Scientist: The target is a DUF4242 domain-containing protein from a Dehalococcoidia bacterium, possibly just one domain of it: MGLYKVRRVVGELAQDEVDAAALRSIWCLSDYPNVTWHHSMWDKEAGELICLYEAPNEEIIREHAEAARLPCDEVREVSFIDPQEYLHG

The starting design is an 86-residue minibinder: MRRRRLRRYFRRVVRYIQGKSPDAEAAIEALRELAKYSSGALRKIFLQTEEMIANRAAFAKLTPEHRQAMVRILRKKKRKLLAELD

A model of the two together, with the target as the first chain:
Amino acid sequence: MGLYKVRRVVGELAQDEVDAAALRSIWCLSDYPNVTWHHSMWDKEAGELICLYEAPNEEIIREHAEAARLPCDEVREVSFIDPQEYLHG
Amino acid sequence: MRRRRLRRYFRRVVRYIQGKSPDAEAAIEALRELAKYSSGALRKIFLQTEEMIANRAAFAKLTPEHRQAMVRILRKKKRKLLAELD
């Protein structure tokens, strides 16, 4: 299991188009029980989505993207940095 | 009148997805009707949802968490569609 950043080049999208993509992604997750969607960031100016998933490997993420008909321009394993580990009272 | 009818269609869909109604055919019909009042990506959302629930075997595999996420998306689209009327 690893944490993966997925970059999707989408160009200009309306909110409904992002919601349609989210619906497809959620639907297809039923076939990938070992994949967990954490959150996504939408960079409207760059025309990109940056999605964060937990998954066994990169290939599963690419398979999910193909099934959901989502762009999958870069997949890279990352680590999360939690500010609470540094902020103490 | 149209607003009330659309709300009824949304209720049928949401109740089916939540497991509160067993009537898949009513939900499918409601989604087809909602698509008729929609265009562009909004129409695509309703047609995608119809296709998804028509696949009964795949629909049964949805977790409660995923069902709730779909409901949240659809409620957002309800508000948008109703706001675009009149």
């Amino acid at each position: 299991m690893g944490l993966y950043k997925v970059r999707r080049v989408v160009g200009e999208l309306a909110q409904d188009e992002v919601d349609a993509a989210a619906l497809r992604s959620i639907w297809c997750l039923s076939d990938y029980p070992n994949v967990t969607w954490h959150h996504s960031m939408w960079d409207k100016e760059a025309g990109e989505l940056i999605c964060l998933y937990e998954a066994p490997n990169e290939e599963i993420i690419r398979e999910h993207a193909e099934a959901a008909r989502l762009p999958c321009d870069e997949v890279r394993e990352v680590s999360f940095i939690d500010p609470q580990e540094y902020l103490h009272g | 009148m149209r607003r009330r009818r659309l709300r009824r269609y949304f209720r049928r869909v949401v109740r089916y997805i939540q497991g509160k109604s067993p009537d898949a055919e009513a939900a499918i019909e409601a989604l087809r009707e909602l698509a008729k009042y929609s265009s562009g990506a909004l129409r695509k959302i309703f047609l995608q949802t119809e296709e998804m629930i028509a696949n009964r075997a795949a629909f049964a595999k949805l977790t409660p968490e995923h069902r709730q996420a779909m409901v949240r998306i659809l409620r957002k689209k309800k508000r948008k569609l109703l706001a675009e009327l009149d």

What is the site like?

Colleague: It is mostly helical. The target's Asp16, Glu17 and Asp19 form an acidic end, followed by Ala20, Ala22, Leu23, Ile26, Trp27 and Leu29, then another acid, Asp31. Its Arg24 and a loop residue, Arg69, add positive charge. The binder faces this surface with helices 3, 4 and 5. Every structure and outcome here is computed, and none is measured experimentally.

Scientist: The first trial makes Leu62Val and Lys77Tyr in the binder. What happens?

Colleague: Predicted affinity is lower. Originally, loop residue Leu62 rests against the target's Trp27, and Lys77 on helix 5 forms salt bridges with its Asp16 and Asp19. The mutations shorten one side chain and neutralize the other, but the new complex cannot be placed reliably, so its contacts are unknown.

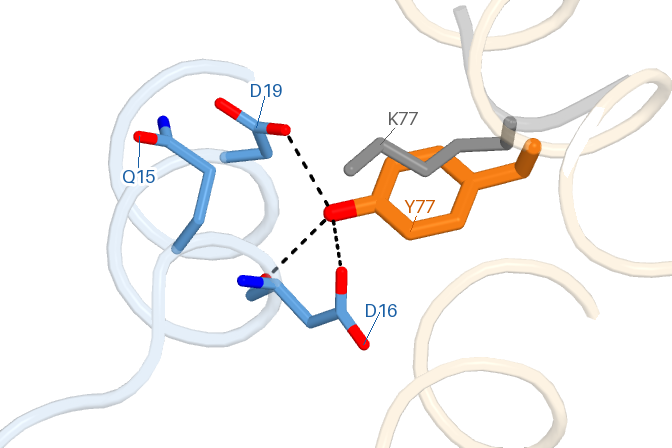
Lys77Tyr near the target's Gln15, Asp16 and Asp19, with the old side chain gray, the new one orange and target residues blue. Each close-up shows one of several predicted models, with close polar atoms joined by dashes; only those that persist from model to model count as bonds in the text.

Scientist: What about Ala41Phe with Leu42Ile, on helix 3?

Colleague: The pair is predicted to destabilize the complex. Phe41 meets the target's Asp16 and Glu17 as alanine does, and residue 42 still only grazes Asp16. A greasy ring may suit those acids poorly, though the contacts offer no clear explanation.

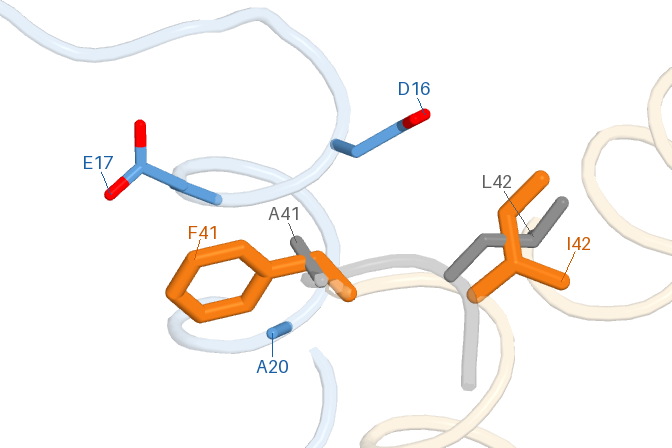
Ala41Phe and Leu42Ile with the target's Asp16, Glu17 and Ala20.

Scientist: And Arg2Ile?

Colleague: Predicted affinity is essentially unchanged. Neither side chain at this loop position keeps contact with the target. The starting sequence remains the working design.

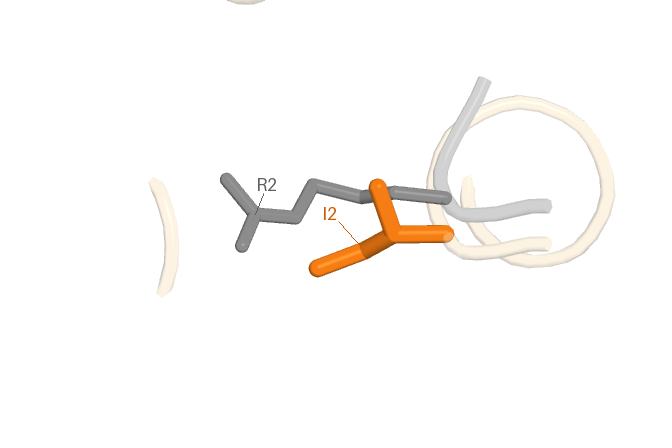
Arg2Ile, with no target residue close enough to draw.

Scientist: How do Lys44Glu and Lys76Arg fare?

Colleague: They are predicted to stabilize the complex, and both enter the working design. On helix 3, Lys44 has no lasting contact, whereas Glu44 lies against the target's Ala20 and forms a salt bridge with Arg24. The binder's Gln48 loses its hydrogen bond to that arginine. On helix 5, Arg76 preserves lysine's bridge to Asp19. The new charge pair is a plausible cause, although the mutations arrive together.

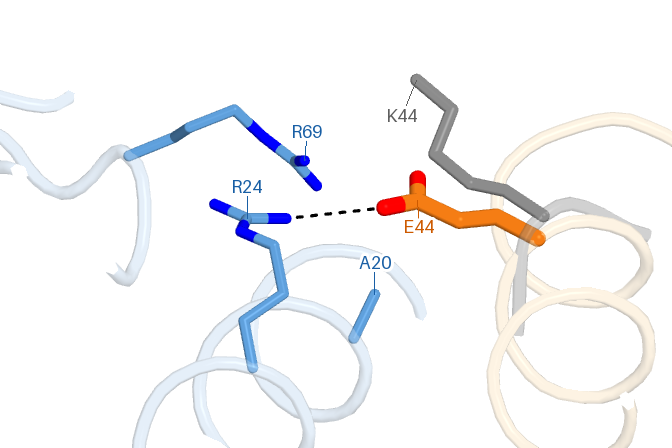
Lys44Glu with the target's Ala20, Arg24 and Arg69.

Scientist: Next come Ile45Tyr and Ile73Val.

Colleague: Predicted affinity is much lower. On helix 3, Tyr45 keeps isoleucine's contacts with the target's Asp19 and Ala20 and also reaches Leu23. On helix 5, the shorter Val73 exchanges Leu23 for Asp19. The binder's Glu44 also loses its bridge to Arg24, so the reshaped hydrophobic surface may disturb the surrounding fit.

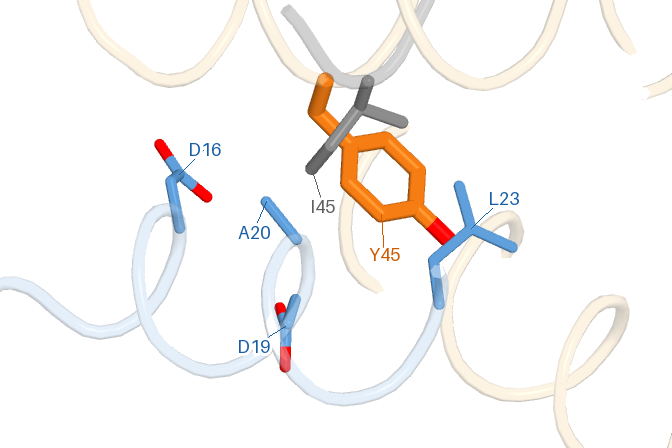
Ile45Tyr with the target's Asp16, Asp19, Ala20 and Leu23.

Scientist: What do Ala41Met and Met52Asp do?

Colleague: They are predicted to destabilize the complex strongly. Met41 keeps alanine's neighbors. Met52, on helix 3, covers the target's Leu23 and Trp27, but Asp52 reaches only Trp27, and the binder's Glu44 again loses Arg24. Putting a charge against a hydrophobic patch is probably costly, though Met41 may contribute.

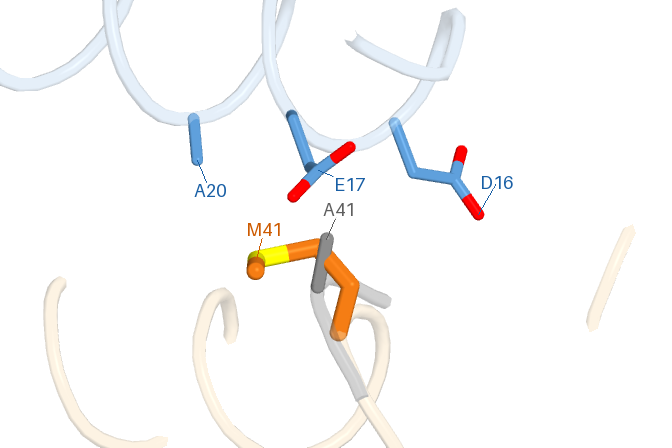
Ala41Met with the target's Asp16, Glu17 and Ala20.

Scientist: And Leu42Ala with Glu44Tyr?

Colleague: Predicted affinity falls sharply. Residue 42 still just brushes the target's Asp16. Tyr44 lies along Ala20 and Arg24 and hydrogen-bonds to Arg69, but cannot form glutamate's salt bridge. The binder's Lys77 also loses Asp19. The new contacts apparently fail to replace the charge pairs, and trimming Leu42 might weaken the binder's own packing.

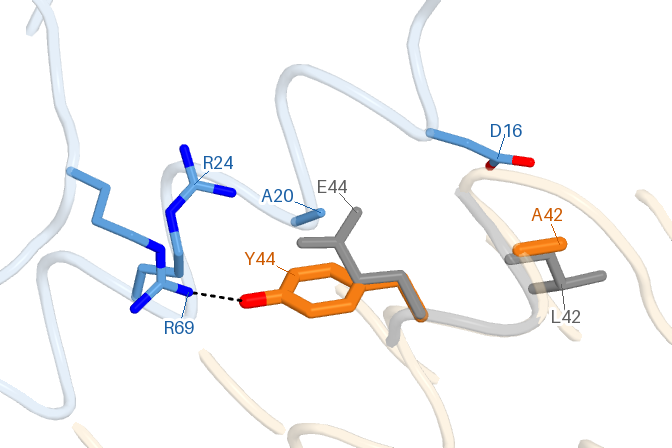
Glu44Tyr and Leu42Ala with the target's Asp16, Ala20, Arg24 and Arg69.

Scientist: What comes of Ala41His and Gln48Asp?

Colleague: Predicted affinity stays about level, so neither is kept. His41 adds a hydrogen bond to the target's Glu17. Further along helix 3, Gln48 rests on Leu23 and Arg24, while the shorter Asp48 only skims those and Arg69. A gain and a loss may cancel.

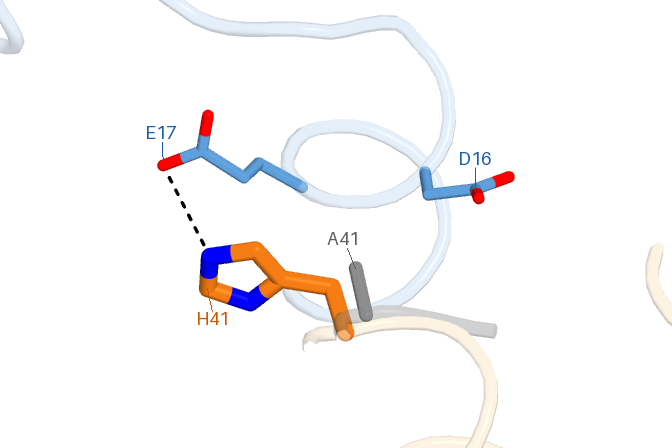
Ala41His with the target's Asp16 and Glu17.

Scientist: How about Gln48Glu with Asn55Asp?

Colleague: Predicted affinity is higher, and both join the working design. Glu48 gives up the target's Leu23 but stays against Arg24 and gains a salt bridge to Arg69. It offers aspartate's charge with glutamine's reach. In the binder's loop, Asp55 loses asparagine's faint contact with Trp27. That makes Glu48 the likelier contributor, though it is not isolated.

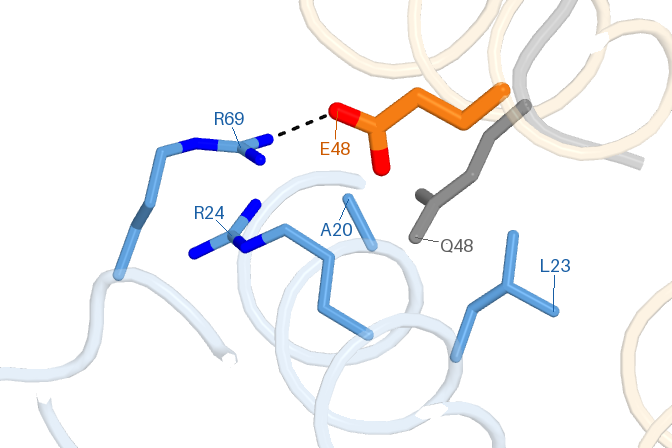
Gln48Glu with the target's Ala20, Leu23, Arg24 and Arg69.

Scientist: Then His66Gln and Arg76Lys, on helix 5?

Colleague: There is no appreciable change in predicted affinity, and the working design stands. Gln66 keeps histidine's contact with the target's Ile26 but loses Leu29. Lys76 retains the bridge to Asp19 and also touches Gln15, suggesting that either positive residue serves there.

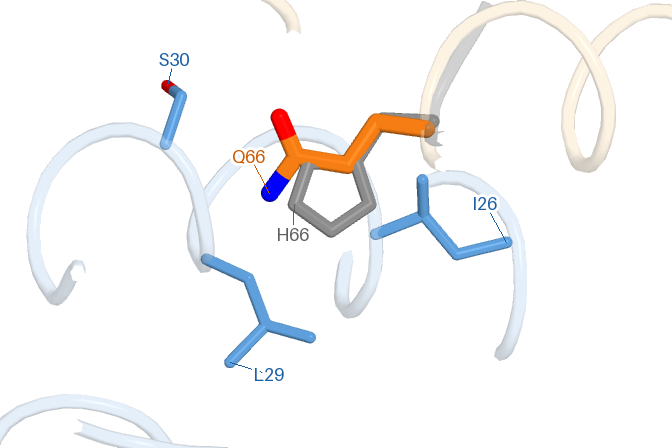
His66Gln with the target's Ile26, Leu29 and Ser30.

Scientist: What about Leu42Tyr with Glu44Asp?

Colleague: A large destabilization of the complex is predicted. In the working design, Leu42 is at the margin of the interface, while Glu44 now bridges the target's Arg24 and Arg69. The mutant has no dependable modelled arrangement, so its contacts cannot explain the result.

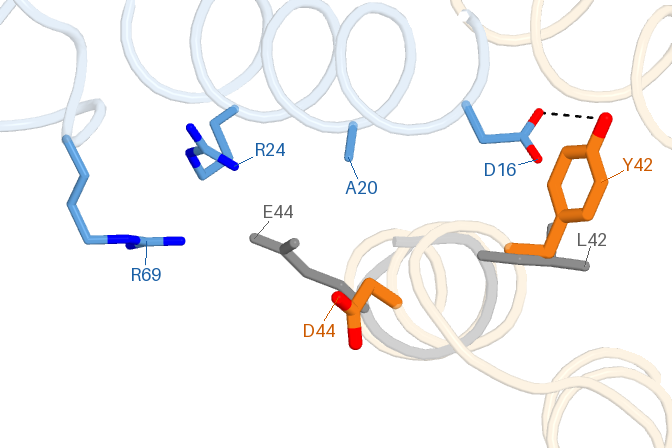
Glu44Asp and Leu42Tyr with the target's Asp16, Ala20, Arg24 and Arg69.

Scientist: And Lys61Leu with Lys80Ala?

Colleague: Predicted affinity is far lower. Lys61 on helix 4 pairs with the target's Asp31, and Lys80 on helix 5 with Asp16. Neither replacement holds a contact, so the binder loses a salt bridge at each end of the site, which probably accounts for the drop.

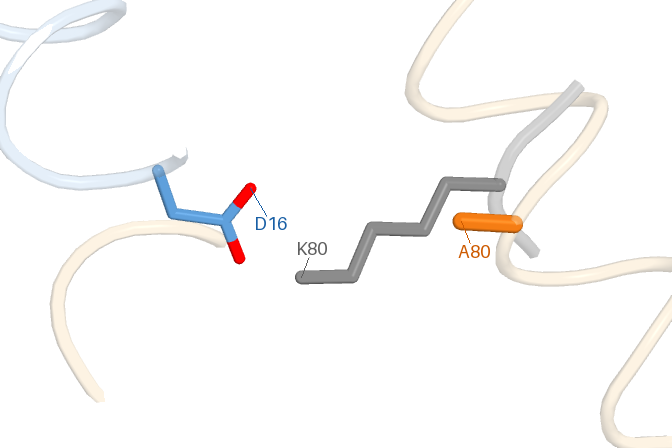
Lys80Ala with the target's Asp16.

Scientist: What does Glu44Asp do alone?

Colleague: It is predicted to destabilize the complex. Asp44 loses the bridges to both target arginines. It has the same charge but is one methylene shorter, so reach appears to matter. The drop is smaller than with Leu42Tyr, suggesting that the tyrosine carries its own cost.

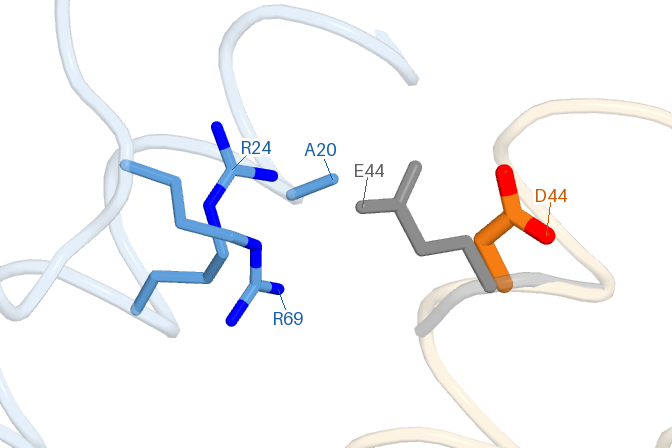
Glu44Asp with the target's Ala20, Arg24 and Arg69.

Scientist: And Lys77Glu?

Colleague: Predicted affinity is substantially lower. Lysine's bridges to the target's Asp16 and Asp19 give way to a negative charge close to both. Attraction presumably becomes repulsion.

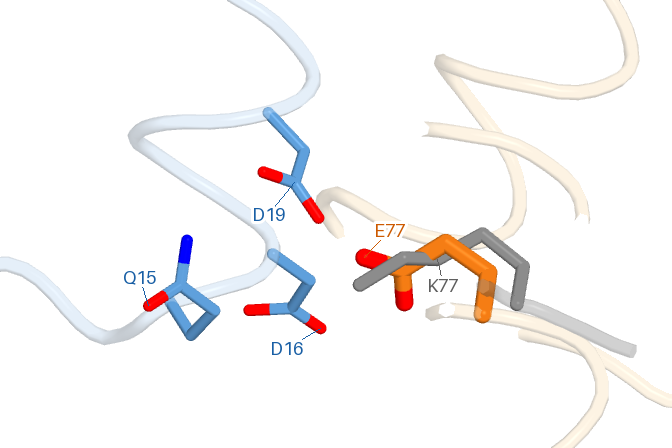
Lys77Glu with the target's Gln15, Asp16 and Asp19.

Scientist: How does Ala69Gly fare?

Colleague: This mutation is predicted to stabilize the complex and is carried forward. The binder's Ala69, on helix 5, sits against the target's Ile26, which glycine hardly reaches. The contacts don't explain the gain. Glycine usually weakens a helix, but removing the methyl group might ease a tight fit.

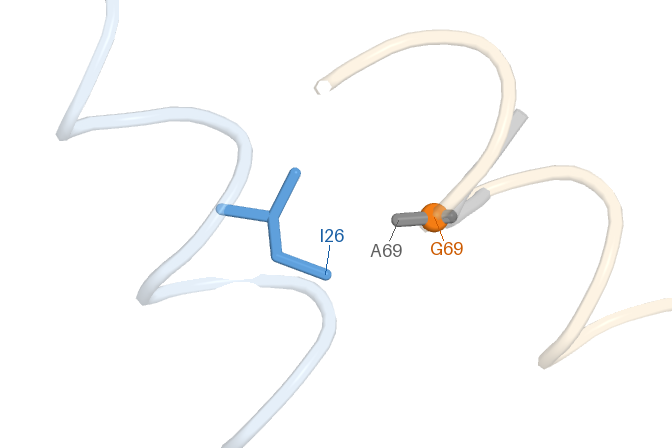
Ala69Gly with the target's Ile26.

Scientist: What about Lys77Gln with Lys78Ser?

Colleague: Predicted affinity drops steeply. Gln77 makes a hydrogen bond to the target's Asp19 in place of lysine's salt bridges, while its helix neighbor, residue 78, has no persistent target contact either way. The missing charge at 77 is the likely cause, consistent with the tyrosine and glutamate trials.

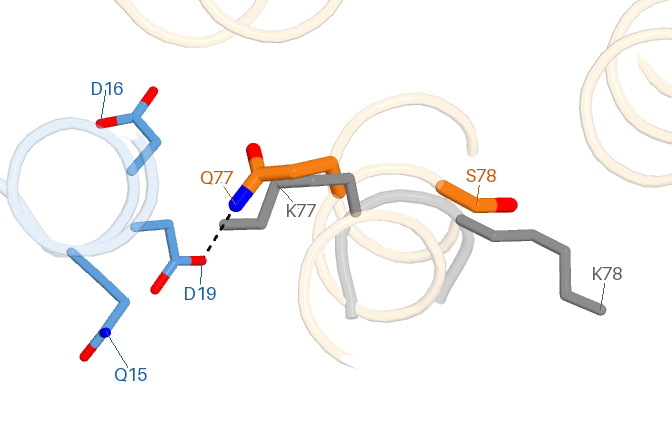
Lys77Gln and Lys78Ser with the target's Gln15, Asp16 and Asp19.

Scientist: Which design comes out best overall?

Colleague: The one carrying Lys44Glu, Gln48Glu, Asn55Asp, Ala69Gly and Lys76Arg. Its predicted affinity is far higher than the starting design's, and its interface is modelled with confidence: MRRRRLRRYFRRVVRYIQGKSPDAEAAIEALRELAKYSSGALREIFLETEEMIADRAAFAKLTPEHRQGMVRILRRKKRKLLAELD

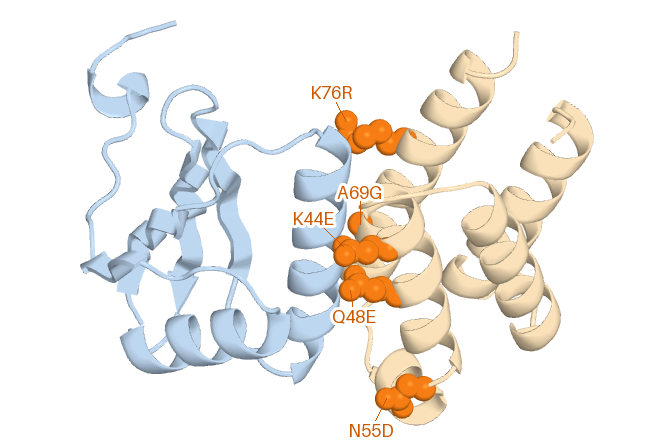
The whole final complex, with the target pale blue, the binder pale orange and side chains that differ from the start as orange spheres.

Scientist: So what does this target want from a binder?

Colleague: The predictions favor a hydrophobic center bordered by matched charges. The binder's Ile45, Met52, Ala58, Phe59, Leu62, Met70 and Ile73 cover the target's Ala20, Ala22, Leu23 and Trp27, while His66 meets Ile26 and Leu29. Glycine is preferred to alanine at binder position 69.

Positive side chains at 76, 77 and 80 suit the target's Asp16 and Asp19, as lysine at 61 suits Asp31. Glutamates at 44 and 48 suit its Arg24 and Arg69, although Glu44's bridges are not among the final model's contacts.

The clearest things to avoid are reversing the charge at 77 and shortening the acid at 44. Paired mutations also argue, less directly, against removing the interface lysines, putting a charge at 52, shrinking 73, or placing large, mostly nonpolar rings at 41, 42 or 45.